The binder, a nanobody, covered a mostly greasy helical face of the target, together with the exposed edge of a neighboring strand and parts of the loops beside them. The target was the cyclic-phosphate processing receiver domain-containing protein. Every structure and outcome described here was computed, through structure prediction and scoring of the binding interface, and none was measured; whether any of these designs really binds is unknown. Residues are numbered sequentially along each chain as shown.

Target sequence: MNYKLFLDDERHPAEDGWVVARSSKEAIEIVTQRGMPQELALDHDLGFKVWGISGFGQSTEYDTSRTFVRWLIDELDAGRLKLPADFKYSVHSQNPVGSRWLLLTMADIVFQFQPV
Starting nanobody: EVQLVESGGGLVQPGGSLRLSCAASGVTSSTNAMGWFRQAPGKGREFVATHIRVGTDYRTNYADSVKGRFTISRDNAGNSVYLQMNSLRAEDTAVYYCLFHGLIPGRYPFYYSYWGQGTQVTVSS

Backbone model:
């Protein structure tokens, strides 16, 4: 069944009916379980995440949707995911460098993995 | 309504050249991607080339089978894409399809894909 995935660490989608992911890890988990969404809405910057490993302190990593998008490419290239027919996406980042990266990379994905 | 019109196909001898054009209408002229796929008889549709524009940045990609022989380009407005095909070979014979990927007036903020009807390229002695 079709679903819509909204990836943003803070904001909410304007409409009902979106599955919301708050981190790249969470988005990966959702897509692993449910497959590729019919609609995908992306922020770029997902904030700092605390990864709970250390003998002496916690590691903090800055999270971005680039991690998720790179993972999508790997899965699509391996054939473990396929783009659905009429796949569509949007980018709602206020980071112009991040937004540009997402737009270029998602367009590459659409052309390289176009369902025929 | 979005429409894509391909042109420039035809019959050419091996080693010859053709230039394909695809004109898009009913689209915005800013951020978009346009490119070409081809389908030979009895085979699946395969990627040929893409031109992706985001603001002042752009990226081109080519299938390995056409690198060095084909060149994709755009007009400045971004509503037309061109494929210069040089050193044509028999295996380039196919129907070539244009794909537009971008924003449509009144359908923000989502990016949509639209296909053209195809233009035949035949490379034969």

On the target, the helical part of this surface was formed by Arg100, Leu103, Leu104, Ala107, Asp108, Val110 and Phe111, and the strand part by Lys88, Tyr89 and Ser90. In the starting model, the binder's Ala33, Phe37, Phe47, Thr50 and Leu99 gathered around target Phe111, while binder Ile52 and Val54 lay against the leucines of the helix. Binder Asp57 and Arg59 formed salt bridges with target Arg100 and Asp108, respectively. From the third binding loop (CDR3), His101, Phe110, Tyr111 and Tyr112 met the strand.

Introduce p.Tyr58Ser, and what you got was a predicted improvement in binding. The substitution lay in the second binding loop (CDR2), where neither the original tyrosine nor the new serine made a steady contact with the target. The contacts therefore left the gain unexplained. Ser58 was carried forward.

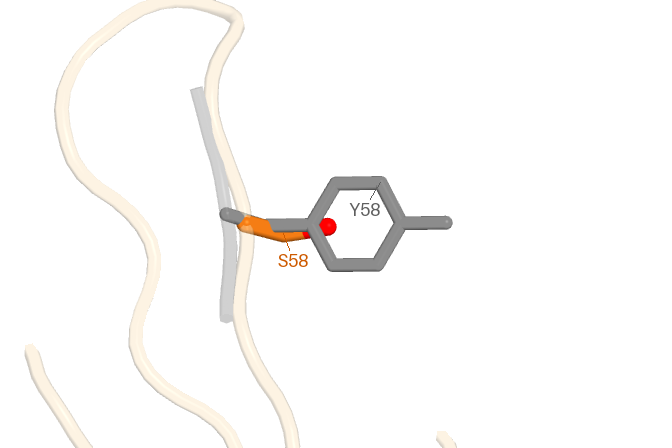
Close-up of p.Tyr58Ser, with the old side chain in gray and the new one in orange; no target residue is close enough to be drawn. Each close-up shows one of several predicted models, with close polar atoms joined by dashes; the discussion ignores those that don't recur across predictions.

Scoring p.Arg107Tyr suggested essentially unchanged binding to the target. This CDR3 position had no steady target contact as arginine and gained none as tyrosine, which fits the flat prediction. The best design so far kept Arg107.

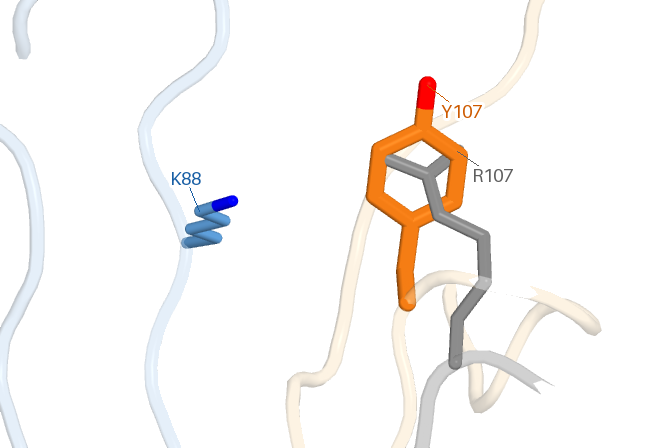
Close-up of p.Arg107Tyr, with target residue Lys88 drawn.

Taken alone, the p.Tyr111Asn variant was predicted to bind the target less tightly than the best design so far. Tyr111, in CDR3, shared a backbone-to-backbone hydrogen bond with target Tyr89 and packed against Tyr89 and Leu103. Asn111 kept the backbone bond, and its side chain added a hydrogen bond to the backbone of Tyr89, but contact with Leu103 was lost. A small polar side chain probably suited that leucine less well than an aromatic ring. Tyr111 was retained.

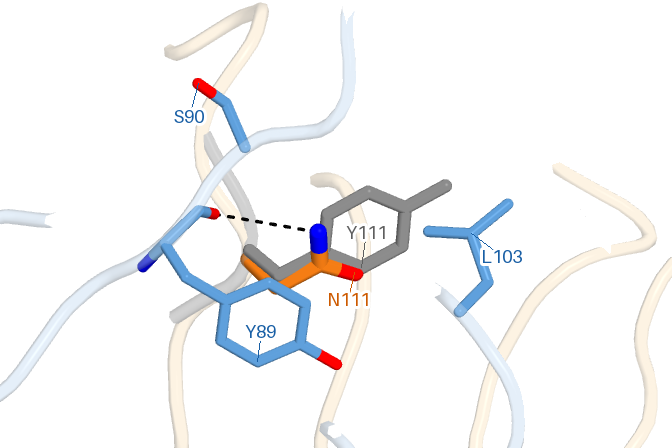
Close-up of p.Tyr111Asn, with target residues Tyr89, Ser90 and Leu103 drawn.

In our computational screen, p.Ile52Val + p.Phe110Leu was predicted to weaken binding. In CDR2, the shorter Val52 still packed on target Leu104 and Ala107 but no longer reached Asp108. In CDR3, Phe110 had spanned target Trp18, Lys88, Tyr89 and Ser90; Leu110 kept Lys88 and Tyr89, gained Glu39, and lost Trp18 and Ser90. The smaller side chains may have filled the surface less completely, though the pair did not show which substitution mattered more. Neither was kept.

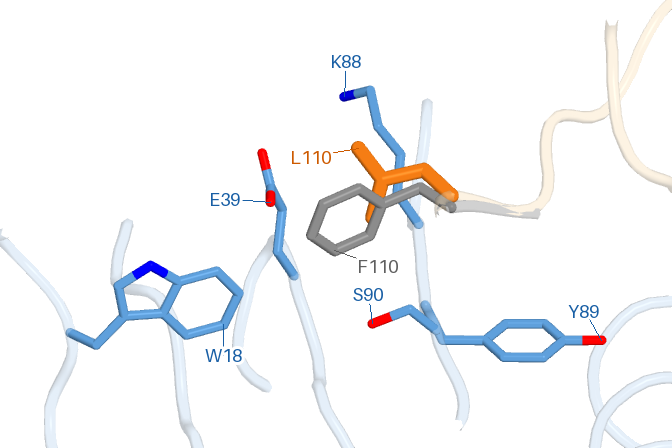
Close-up of p.Phe110Leu, with target residues Trp18, Glu39, Lys88, Tyr89 and Ser90 drawn.

The p.Leu99Pro + p.Phe110Leu variant was likely a much looser binder than the best design so far. Leu99, in CDR3, had packed on target Phe111 and Gln114, and Pro99 kept only Phe111. Leu110 made no steady contact here, and neighboring Pro109 lost its packing on Ser90, while binder Phe47 picked up Gln112. The loss of the aromatic contacts at position 110 probably contributed, but the two substitutions were not separated. Both were dropped.

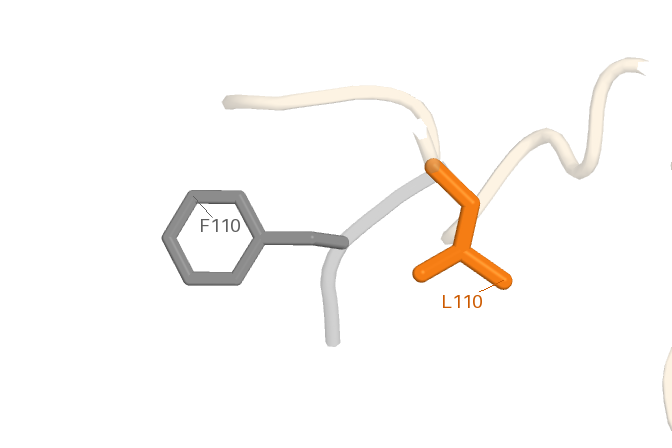
Close-up of p.Phe110Leu, with the old binder laid onto the new pose; no target residue is close enough to be drawn.

Introduce p.Val54Phe, and what you got was no clear shift in predicted binding. In CDR2, Val54 packed on target Arg100, Leu103 and Leu104, and its backbone hydrogen-bonded to Arg100. Phe54 held on to Arg100 and Leu103 but gave up Leu104 and the hydrogen bond. Nearby, Ile52 lost its packing on Asp108 and Asp57 its packing on Arg100. The larger hydrophobic ring may have offset these losses. Val54 stayed in place.

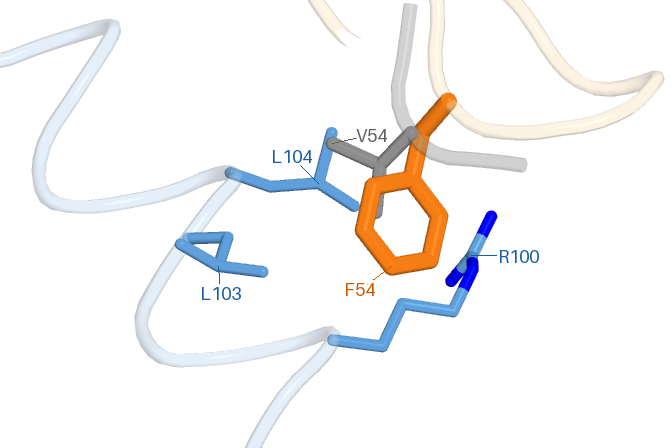
Close-up of p.Val54Phe, with target residues Arg100, Leu103 and Leu104 drawn.

Scoring p.Ile52Met + p.Arg59His suggested much poorer binding to the target. Both positions were in CDR2. Met52 exchanged contact with target Asp108 for contact with Leu103, while His59 kept its packing on Leu104 but lost the salt bridge and packing that Arg59 had made with Asp108. Binder Asn61 also lost its hydrogen bond to Asp108, Phe37 its contact with Gln114, and Val54 its contact with Leu103. Histidine, shorter than arginine and often uncharged, was probably a weaker partner for the acidic Asp108, although the share due to Met52 remained unknown. The best design so far was unchanged.

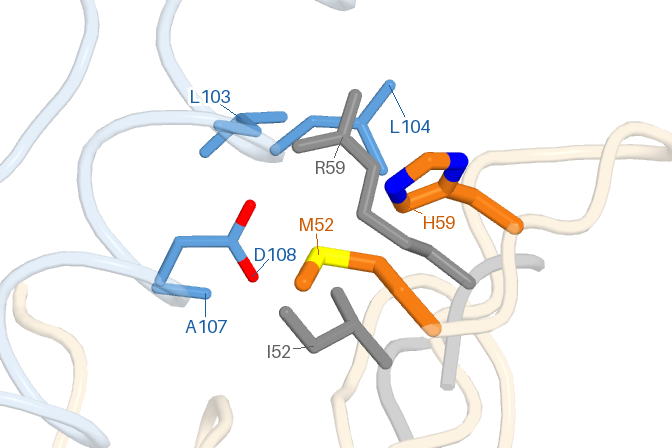
Close-up of p.Ile52Met + p.Arg59His, with target residues Leu103, Leu104, Ala107 and Asp108 drawn.

Taken alone, the p.Ala33Lys variant was predicted to bind the target far less tightly than the best design so far. Ala33, in the first binding loop (CDR1), had packed on target Phe111. With lysine there, the model did not settle on a reliable placement, so no new contacts could be read. A long, charged side chain was probably a poor match for the space beside an aromatic ring. Ala33 was kept.

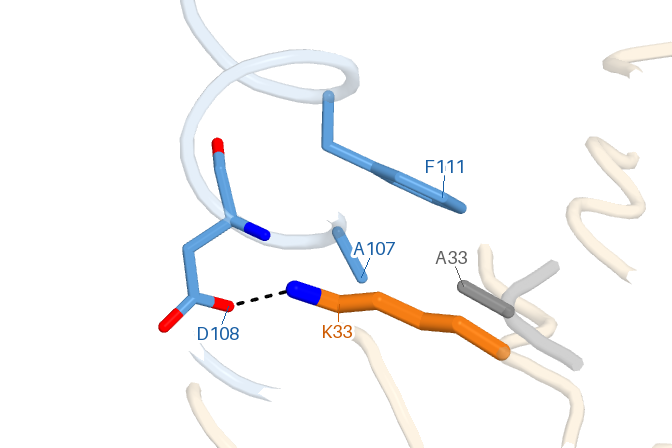
Close-up of p.Ala33Lys, with target residues Ala107, Asp108 and Phe111 drawn.

In our computational screen, p.Thr31Lys + p.Gly35Met was predicted to weaken binding greatly. Both residues belonged to CDR1 and had only marginal contact, Thr31 with target Leu103 and Gly35 with Phe111. The variant gave no trustworthy pose. Both new side chains were much larger than the old ones, so crowding was possible, but neither substitution could be singled out. Neither was carried forward.

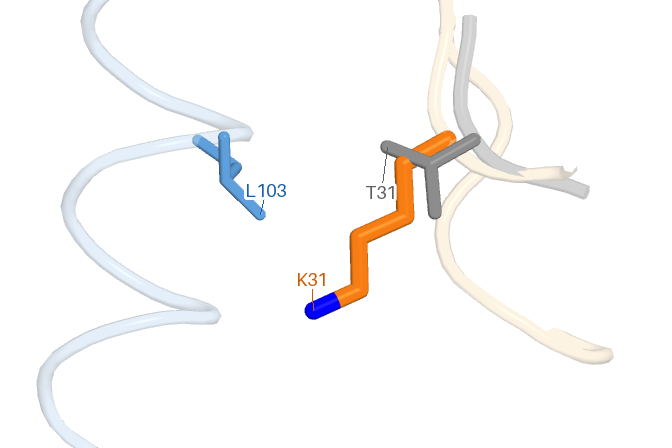
Close-up of p.Thr31Lys, with the variant laid onto the earlier design's pose and target residue Leu103 drawn.

The p.Ile52His + p.Ser113Leu variant was likely a much looser binder than the best design so far. His52 kept the packing on target Leu104, Ala107 and Asp108 and added a hydrogen bond to Asp108. In CDR3, Ser113 had only grazed Val110 and Gln114, whereas Leu113 packed on both and on Phe111. The one listed loss was binder Phe47's packing on Phe111. These contacts did not account for so large a predicted decline. Ile52 and Ser113 were retained.

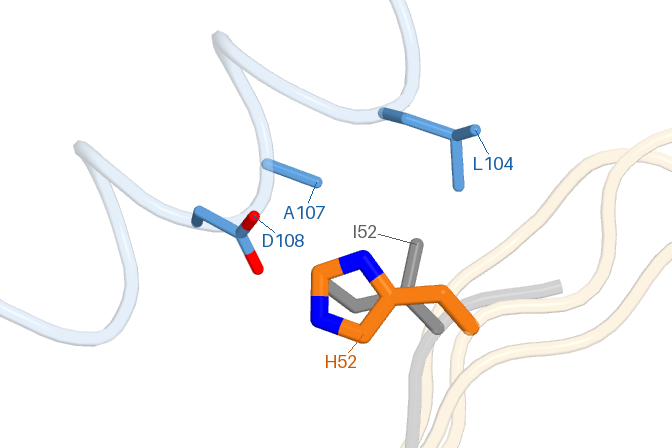
Close-up of p.Ile52His, with target residues Leu104, Ala107 and Asp108 drawn.

Introduce p.Thr50Trp + p.Tyr111Leu, and what you got was a predicted decline in binding. In CDR2, Thr50 had packed on target Phe111; Trp50 did so too, and also packed on and hydrogen-bonded to Asp108. Leu111 preserved the backbone bond to Tyr89 and the packing on Tyr89 and Leu103, and Thr31 gained contact with Leu103. Against this, the binder lost Phe37's contact with Gln114, Phe47's with Phe111, and Asn61's hydrogen bond to Asp108. The bulky tryptophan may have disturbed its neighbors, but the pair left this unproven. Neither substitution was kept.

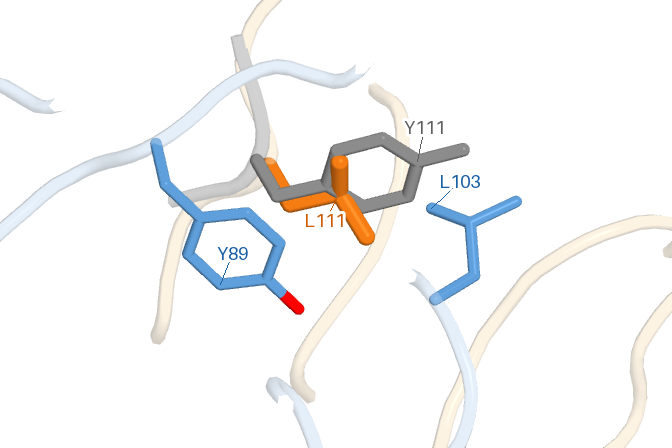
Close-up of p.Tyr111Leu, with target residues Tyr89 and Leu103 drawn.

Scoring p.His101Asn + p.Tyr112Arg suggested better binding to the target. Both positions were in CDR3. Asn101 kept the hydrogen bond to target Tyr89 and the packing on Tyr89 and Val110, but lost Ala107 and Phe111. Tyr112 had hydrogen-bonded to and packed on Lys88; Arg112 still packed there, despite the like charge, and formed a salt bridge with Asp86. Pro109 lost Ser90, and Phe110 lost Trp18 and Tyr89. The new pairing of opposite charges may have outweighed these losses, though the substitutions were not tested apart. Both were carried forward.

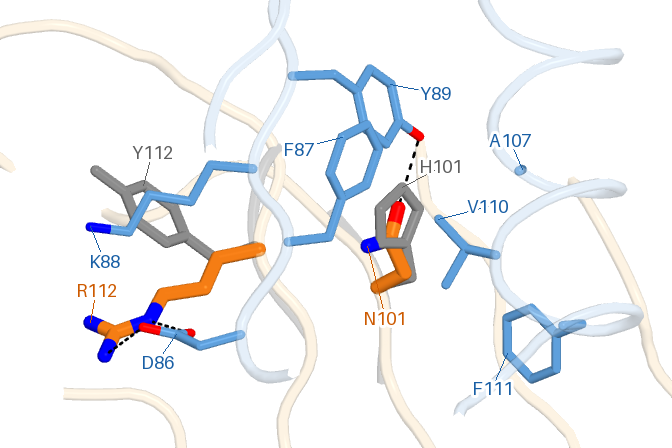
Close-up of p.His101Asn + p.Tyr112Arg, with target residues Asp86, Phe87, Lys88, Tyr89, Ala107, Val110 and Phe111 drawn.

Taken together, p.Ile52Trp + p.Leu99Trp was predicted to bind the target far less tightly than the best design so far. Ile52 had packed on target Leu104, Ala107 and Asp108, and Leu99 on Phe111 and Gln114. With two tryptophans, no dependable pose emerged from which to read contacts. The added bulk may simply have been too much for a close-packed surface, but the blame could not be divided. The best design so far kept Ile52 and Leu99.

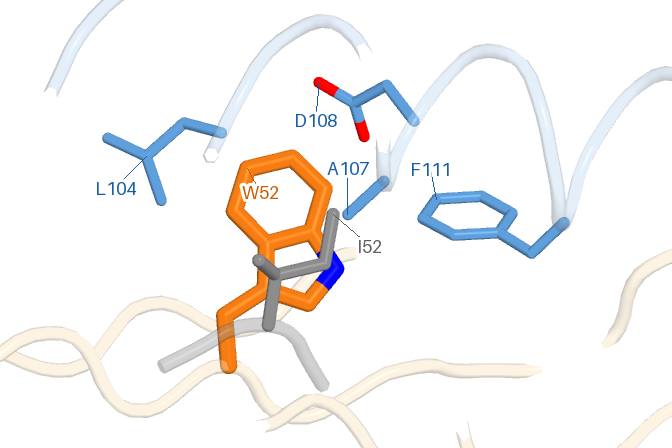
Close-up of p.Ile52Trp, with target residues Leu104, Ala107, Asp108 and Phe111 drawn.

In our computational screen, p.Pro105Asn + p.Gly106Asn was predicted to strengthen binding. Neither CDR3 position touched the target steadily before or after. The differences appeared nearby: Ile104 packed on target Lys88, Tyr108 hydrogen-bonded to Glu39, and Phe110 regained Trp18, while Asn101 lost its packing on Tyr89 and Val110 but kept its hydrogen bond to Tyr89. Proline and glycine both have unusual backbone preferences, so replacing them may have let the loop settle differently. Both asparagines were carried forward.

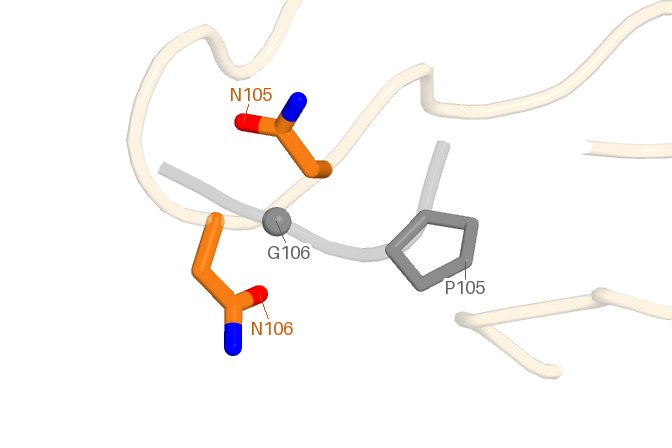
Close-up of p.Pro105Asn + p.Gly106Asn; no target residue is close enough to be drawn.

The p.Asn101Pro variant was likely a much looser binder than the best design so far. Pro101 lost the hydrogen bond to target Tyr89 and packed on Phe111 instead. Binder Phe47 gained Gln112 and Ser113 gained a hydrogen bond to Gln114, while Arg112 moved out of contact with Lys88. Proline's side chain cannot hydrogen-bond, which probably counted against it beside Tyr89. Asn101 was retained.

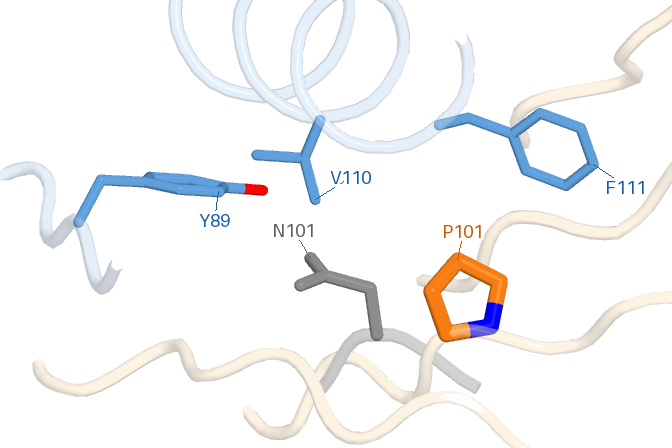
Close-up of p.Asn101Pro, with target residues Tyr89, Val110 and Phe111 drawn.

Introduce p.Met34Ser, and what you got was a predicted decline in binding. Met34, in CDR1, made only slight contact with target Phe111, and so did Ser34. Elsewhere, Asp57 gained Leu104, and Asn101 gained packing on Tyr89 and Phe111; Phe37 lost Gln114, Phe47 lost Phe111, and Arg59 lost Leu104. The smaller, polar serine may have supported the neighboring residues less well. Met34 stayed.

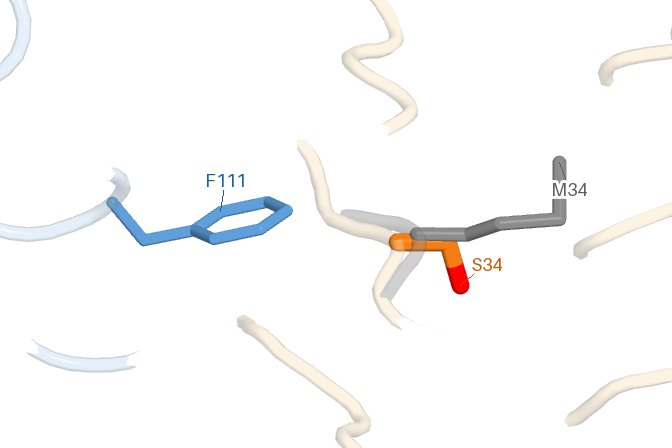
Close-up of p.Met34Ser, with target residue Phe111 drawn.

Scoring p.Asn101Phe + p.Tyr111Asn suggested much poorer binding to the target. Phe101 packed on target Tyr89 and Val110 but lost the hydrogen bond to Tyr89. Asn111 lost the backbone bond to Tyr89 and the packing on Tyr89 and Leu103, touching Lys88 instead. Arg59 gained a hydrogen bond to Thr105 and Trp115 gained Val116, whereas Phe37 lost Gln114, Ile104 lost Lys88 and Phe110 lost Trp18. Losing polar links to the strand probably hurt, with the two contributions unresolved. Neither substitution was kept.

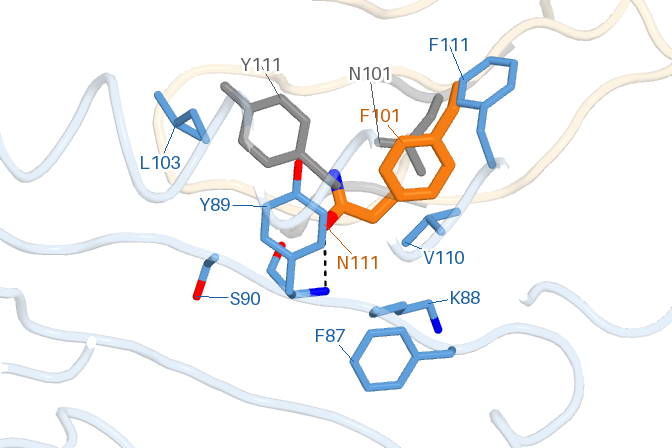
Close-up of p.Asn101Phe + p.Tyr111Asn, with target residues Phe87, Lys88, Tyr89, Ser90, Leu103, Val110 and Phe111 drawn.

The overall best design therefore carried p.Tyr58Ser + p.His101Asn + p.Pro105Asn + p.Gly106Asn + p.Tyr112Arg, and was predicted to bind far better than the starting nanobody.

Best design: EVQLVESGGGLVQPGGSLRLSCAASGVTSSTNAMGWFRQAPGKGREFVATHIRVGTDSRTNYADSVKGRFTISRDNAGNSVYLQMNSLRAEDTAVYYCLFNGLINNRYPFYRSYWGQGTQVTVSS

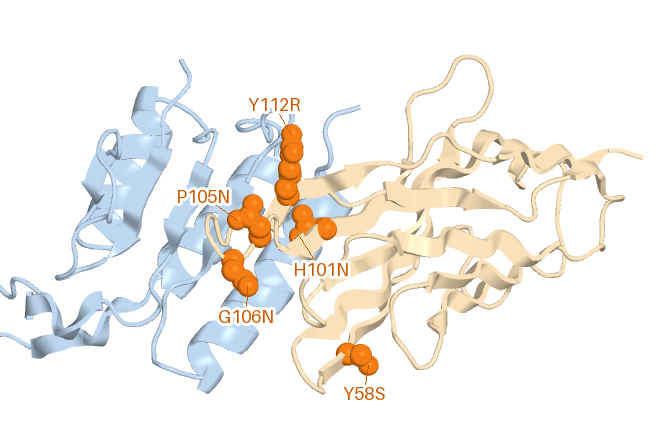
The whole complex of the best design, with the target in pale blue, the binder in pale orange and the side chains that differ from the start as orange spheres.

The predictions favored a binder that set compact, mostly hydrophobic side chains against the target's helical face. Ala33 was best left small and uncharged beside Phe111, and Met34 was better than serine. Ile52 and Leu99 were kept after every replacement lowered the predicted binding, although each was tested only within a pair. Position 54 tolerated either valine or phenylalanine. Around this core, the design kept Asp57 opposite target Arg100 and Arg59 opposite Asp108; the one variant that broke the latter salt bridge fared much worse, with a second substitution present.

Along the strand, the predictions favored an aromatic Tyr111, and probably Phe110, whose leucine replacement was seen only in pairs. They favored a small polar Asn101 over proline and, less certainly, over phenylalanine. Arg112, opposite Asp86, came with an improvement shared with Asn101. Positions without direct contact also mattered: Ser58 helped by itself, and Asn105 and Asn106 helped as a pair. What the predictions advised against was charge beside Phe111, loss of the polar links to Tyr89, and the assumption that more contacts always mean tighter binding.